Q: The target is Carrier domain-containing protein: MSEQDVADRMVQLLSDLLELAPEDIDPEVPLSAYGIDSVTSTWLAGELTSWCGIPLERELLLGRPSVVEAAEDVMEVVRRQPERNRV

The starting minibinder is: SPEEKARAISIIAKLLGRLAVIGVTLTDEEIEQLADSLITVVRRRLGPGEEDKARARELIIKAVKAFKNGDIDAFEEYRDQFIEVLEGIN

Computed backbone of the complex, before any changes:
């Protein structure tokens, strides 16, 4: 699982949520620009947790990261996992 | 291209509507932060041009505050002015 895989998953989730085409979601733009509030940020963190199978903090996205920034943060968590928990 | 500009403006106007709804529960400082975030989208899709961005930012804040105050007519007027500013970006 790569940083790009995480970014692609987030873009897909945002595309479905916002009813925008994936190409209209700029991965370098803060999520707040897309009208993502704290409740939705928590939901997105939960979707990423379910997808990657690794416990991510529910506050992961409350700092208004971009998709790129969030993907970097996710991959940092992944690298800290014991080998048997990686996917 | 004119088509890409029109698409970008349509998307940005849709995002303004979403920010206005969220802004109902926000402080003035938080509304300014949302405006700055949306201006990032304007800059990336429509190019640099700080003078136009300053007016656009002002209109975002006014639109969100109008919606927060329940003044839908004012919101729509500020949104239309915002769209006009974006259409003038080269």
């Amino acid at each position: 699982m790569s940083e790009q895989d995480v970014a692609d998953r987030m873009v897909q989730l945002l595309s479905d949520l916002l009813e925008l085409a994936p190409e209209d979601i700029d991965p370098e733009v803060p999520l707040s620009a897309y009208g993502i509030d704290s409740v939705t940020s928590t939901w997105l963190a939960g979707e990423l947790t379910s997808w990657c199978g690794i416990p991510l903090e529910r506050e992961l996205l409350l700092g208004r990261p971009s998709v790129v920034e969030a993907a970097e943060d996710v991959m940092e968590v992944v690298r800290r996992q014991p080998e048997r928990n990686r996917v | 291209s004119p088509e890409e500009k029109a698409r970008a403006i349509s998307i940005i106007a849709k995002l303004l509507g979403r920010l206005a709804v969220i802004g109902v529960t926000l402080t003035d400082e938080e509304i300014e932060q949302l405006a700055d975030s949306l201006i990032t989208v304007v800059r990336r899709r429509l190019g640099p041009g700080e003078e136009d961005k300053a007016r656009a930012r002002e209109l975002i804040i006014k639109a969100v505050k109008a919606f927060k105050n329940g003044d839908i007519d004012a919101f729509e007027e500020y949104r239309d002015q915002f769209i006009e500013v974006l259409e003038g970006i080269n």

A: All structures and binding effects discussed here are computed predictions, not measurements.

Q: What does the binder substitution L15M do to the interaction?

A: It is predicted to loosen it. Leu15, on the binder's first helix, rests against target Tyr34, and with methionine the binder has no reliable placement. A longer, more flexible side chain may fit that aromatic ring less snugly.

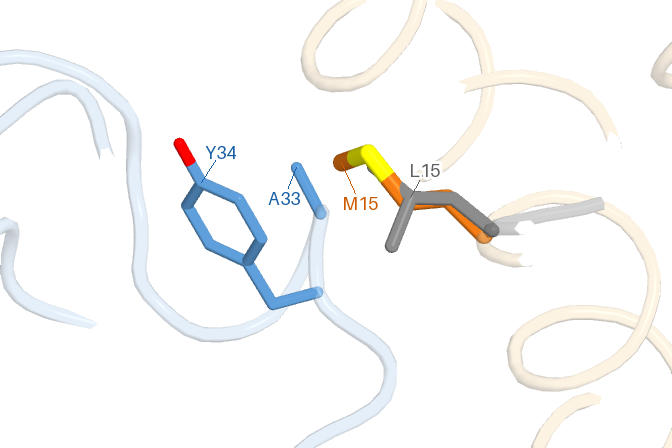
L15M is shown near target Ala33 and Tyr34, with the old side chain gray, the new one orange and target residues blue. Each close-up shows one of several predicted models, with close polar atoms joined by dashes; the text counts only contacts that most of the models share.

Q: Would L15W be preferred over the baseline, which is still the starting design?

A: No, the baseline is predicted to bind far better. With tryptophan replacing the leucine against target Tyr34, the binding arrangement becomes uncertain. The large indole ring probably needs more room than this site offers.

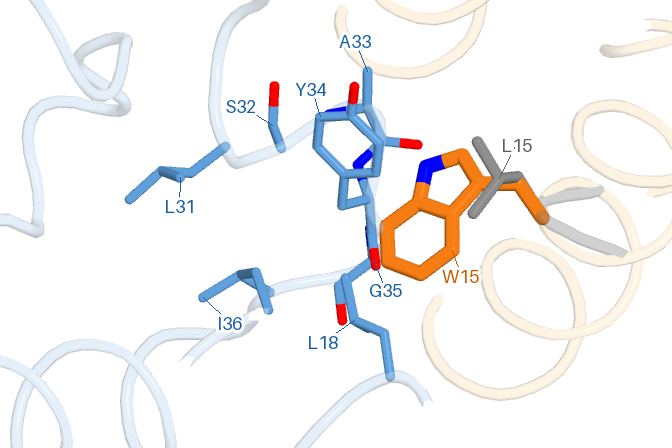
L15W is overlaid on the baseline pose, near target Leu18, Ala33 and Tyr34.

Q: True or false: the Q33N variant and the baseline bind about equally.

A: True, as modelled. Gln33, on the binder's second helix, only grazes target Arg64, and the shorter asparagine makes no lasting contact. There seems to be little to lose, and the baseline keeps glutamine.

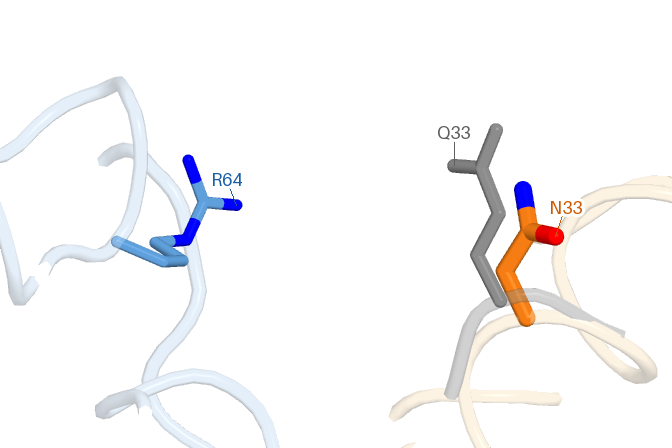
Q33N is shown with target Arg64.

Q: How does R18L affect the interaction?

A: It weakens predicted binding. Arg18, on the binder's first helix, lies against target Leu18 and hydrogen-bonds to the backbone of target Tyr34. The variant cannot be placed with confidence. Leucine is hydrophobic, but its side chain cannot donate that hydrogen bond, which may explain the loss.

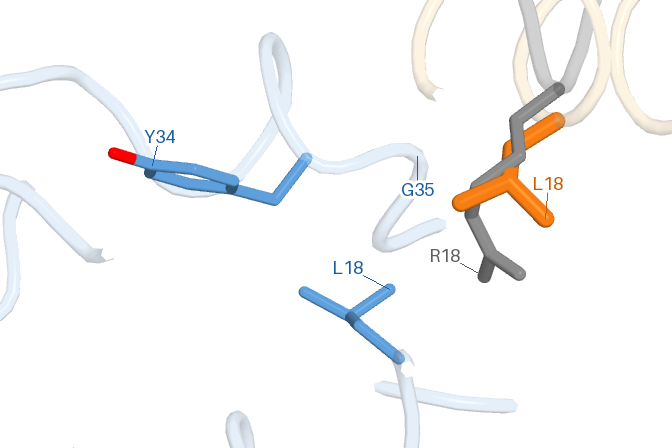
R18L is shown with target Leu18, Tyr34 and Gly35.

Q: Would I11A engage the target better than the baseline?

A: No, its predicted binding is far worse. Ile11, on the binder's first helix, nestles against target Leu20 and Asp24, while the alanine variant has no dependable docking. A lone methyl group probably leaves that space underfilled.

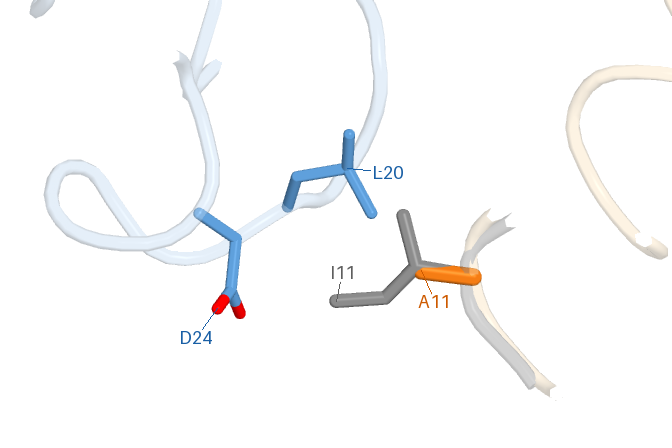
I11A is overlaid on the baseline pose, beside target Leu20 and Asp24.

Q: Suppose I claim that L15V binds about as well as the baseline. True or false?

A: False; it is expected to bind far worse. Binder Leu15 reaches target Tyr34, but with valine the complex is poorly defined. Valine is shorter and branches next to the backbone, so it may both miss the ring and suit the helix less.

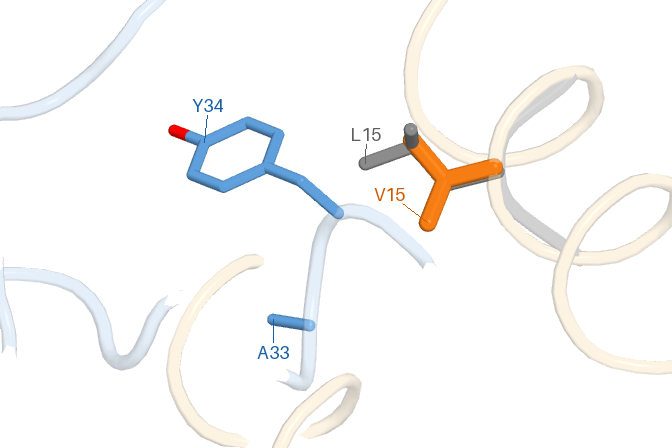
L15V is overlaid on the baseline pose, beside target Ala33 and Tyr34.

Q: What happens to the interaction with I22V?

A: It tightens in the prediction, and this variant becomes the baseline. Ile22, on the binder's first helix, touches Gly35 and Asp37 in a target loop. Valine, one carbon smaller, keeps only the Gly35 contact in this model. It may sit more comfortably there, though the contacts alone don't explain the gain.

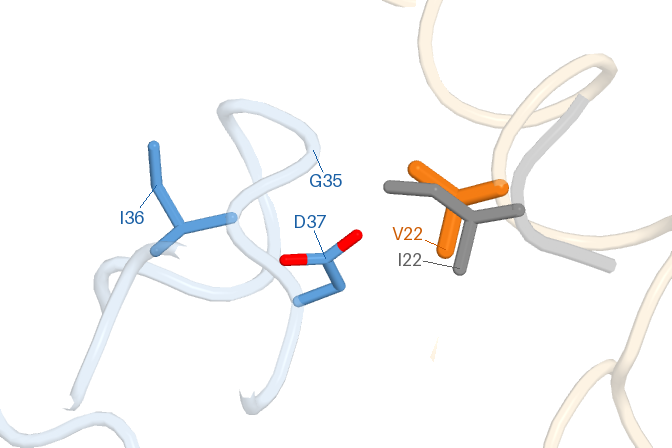
I22V is shown with target Gly35, Ile36 and Asp37.

Q: Is L19Y preferable to this new baseline?

A: No, the baseline's computed binding is much stronger. Leu19, on the binder's first helix, just brushes target Ser32, Ala33 and Gly35. Tyrosine leaves the binder's position in doubt, suggesting that even a lightly touching site can lack room for a bulky ring.

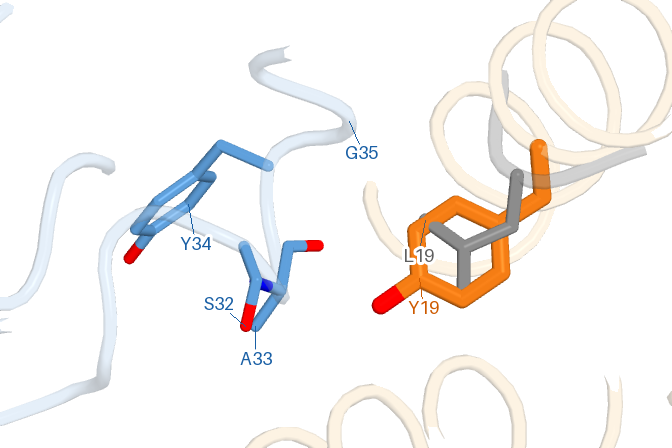
L19Y is shown with target Ser32, Ala33, Tyr34 and Gly35.

Q: True or false: V41T leaves binding about the same.

A: False; predicted binding is far weaker. Val41, on the binder's second helix, meets target Val29, and the threonine variant yields no trustworthy arrangement. The two side chains have similar shapes, but threonine trades a methyl for a hydroxyl, probably a poor match for this nonpolar contact.

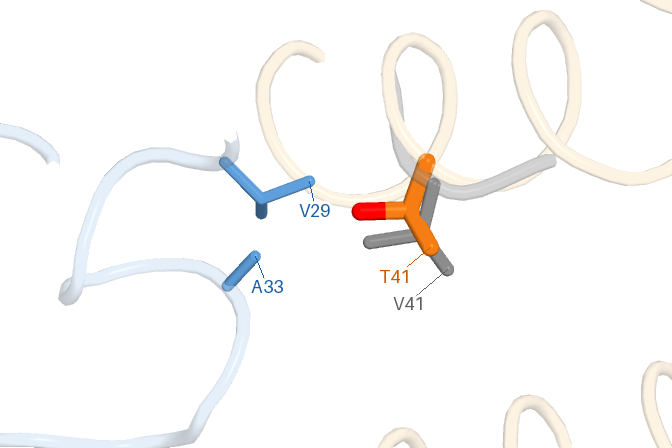
V41T is overlaid on the baseline pose, beside target Val29 and Ala33.

Q: What does R7G do to the interaction?

A: It loosens the modelled interaction. Arg7, on the binder's first helix, forms a salt bridge with target Asp24, whereas glycine makes no stable contact. Losing the charge pair is a likely cause, and glycine may also destabilize the helix.

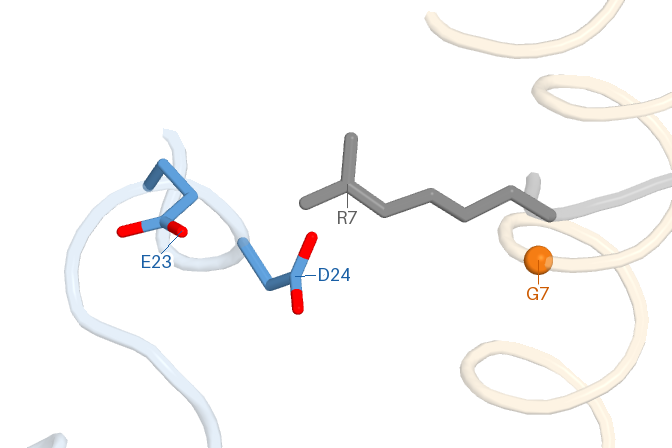
R7G is shown with target Glu23 and Asp24.

Q: Would L15A be favored over the baseline?

A: No, it is predicted to bind far worse. Alanine removes most of the side chain that meets target Tyr34, and no clear binding mode emerges. Since methionine, tryptophan and valine also fall short, binder position 15 appears to need leucine's shape as well as its hydrophobicity.

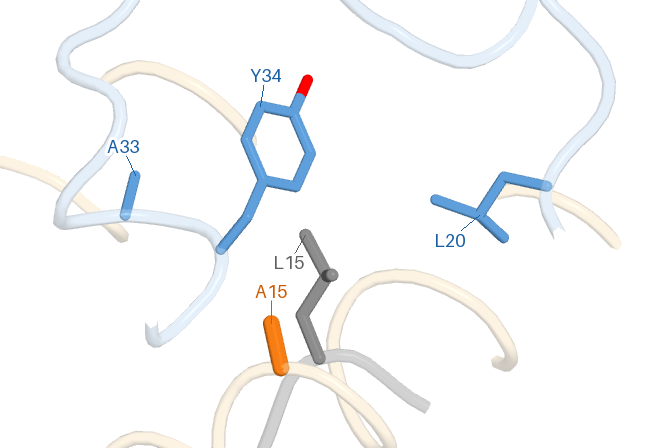
L15A is shown with target Leu20, Ala33 and Tyr34.

Q: Is it true that E3A and the baseline bind about equally?

A: Yes, according to the prediction. Neither glutamate nor alanine at this position, early in the binder's first helix, makes a persistent target contact, so the charge seems unimportant to the interface. The baseline retains Glu3.

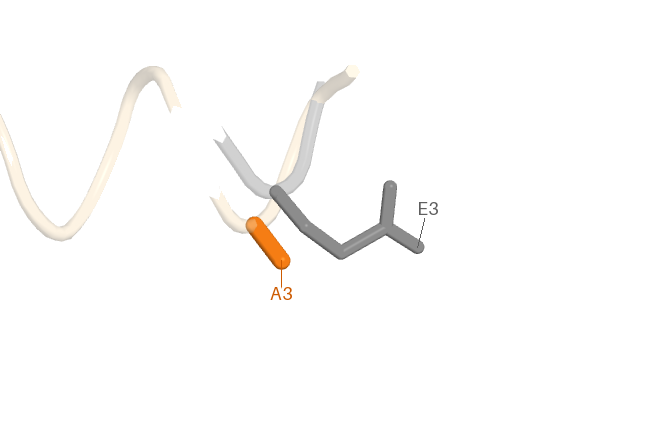
E3A is shown with no target residue close enough to draw.

Q: How does T40I change the interaction?

A: It strengthens predicted binding, so Ile40 joins Val22 in the baseline. Thr40, on the binder's second helix, has no regular partner on the target, while isoleucine settles against target Pro30. The larger, nonpolar side chain plausibly adds hydrophobic packing on the proline ring.

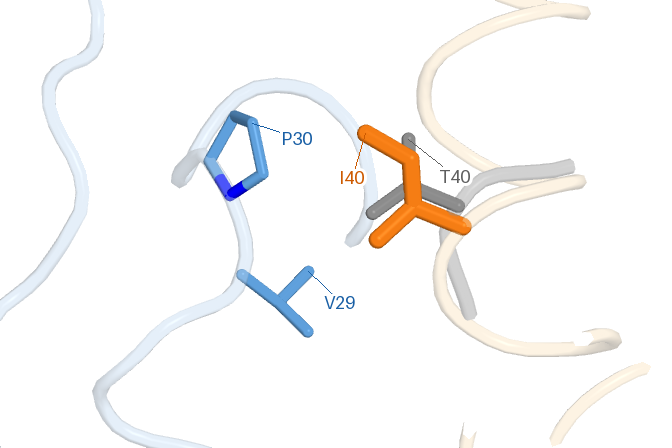
T40I is shown with target Val29 and Pro30.

Q: Would S37D be preferred over that baseline?

A: Yes, it is predicted to bind better and is carried forward. Ser37, on the binder's second helix, hydrogen-bonds to target Ser32 and touches target Ala33. Aspartate keeps both contacts, adds packing against target Pro30 and forms a salt bridge with target Arg64. Gaining a charge pair while preserving the hydrogen bond probably accounts for the improvement.

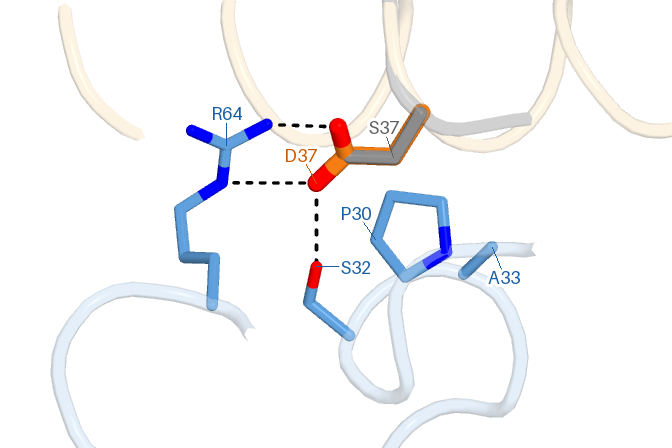
S37D is shown with target Pro30, Ser32, Ala33 and Arg64.

Q: True or false: I40V binds about as well as the updated baseline.

A: True, in the computed comparison. Valine at binder position 40 rests on target Pro30 as isoleucine does, so either branched nonpolar side chain seems sufficient. Ile40 stays.

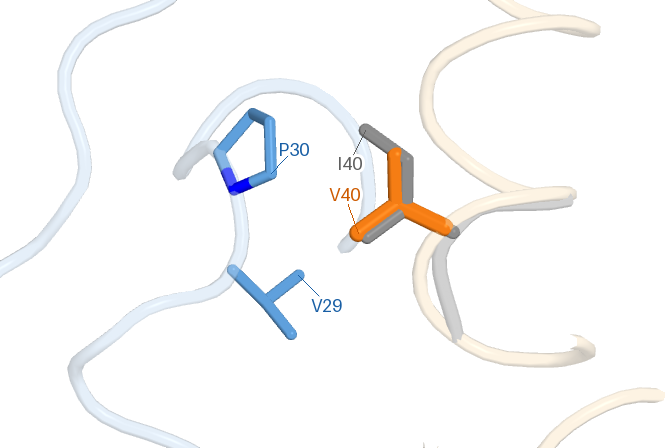
I40V is shown with target Val29 and Pro30.

Q: What effect does D37K have on the interaction?

A: It is predicted to loosen it greatly. Lysine still touches target Pro30 and Ala33, but loses the hydrogen bond to target Ser32 and the salt bridge to target Arg64, whose positive charge may now repel it. Elsewhere, binder Val22 loses a contact that it makes in the current baseline with the target's own Asp37.

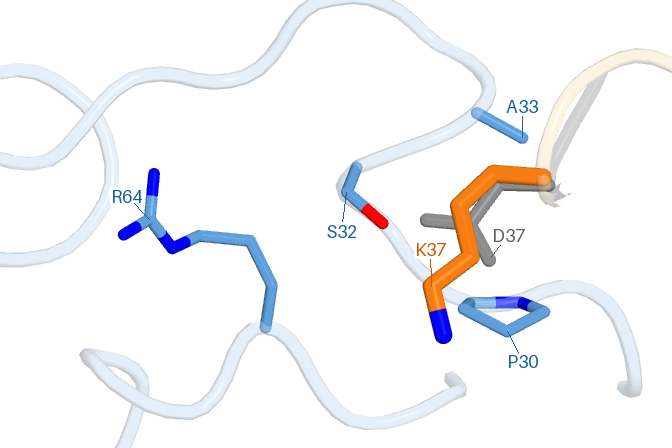
D37K is shown with target Pro30, Ser32, Ala33 and Arg64.

Q: Which design comes out best overall?

A: The one carrying I22V, T40I and S37D. It is predicted to bind far better than the start, with a confidently modelled interface.

Its sequence is: SPEEKARAISIIAKLLGRLAVVGVTLTDEEIEQLADDLIIVVRRRLGPGEEDKARARELIIKAVKAFKNGDIDAFEEYRDQFIEVLEGIN

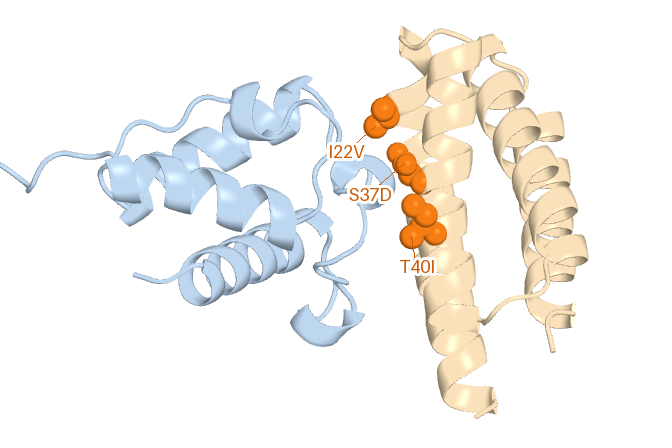
The final complex shows the target in pale blue and the binder in pale orange, with the side chains changed by I22V, S37D and T40I as orange spheres.

Q: What does this target want from a binder?

A: The predictions favor closely fitted nonpolar side chains on two helices. On the first, binder Ile11 meets target Leu20, binder Leu15 meets target Tyr34, and binder Val22 meets target Gly35. On the second, binder Val41 meets target Val29, and isoleucine or valine at position 40 covers target Pro30.

They also favor complementary polar groups: binder Asp37 for target Ser32 and Arg64, binder Arg7 for target Glu23 and Asp24, and binder Arg18 for the backbone of target Tyr34. In the final model, binder Arg44 pairs with target Asp26 and Glu28, binder Arg45 pairs with target Asp24, and binder Lys14 hydrogen-bonds to the backbone of target Leu18 and Glu19, although no variant tests those three positions.

On the binder, the predictions argue against replacing Leu15, shrinking Ile11, putting a bulky ring at position 19, making Val41 polar, removing Arg7 or Arg18, or placing a positive charge at position 37.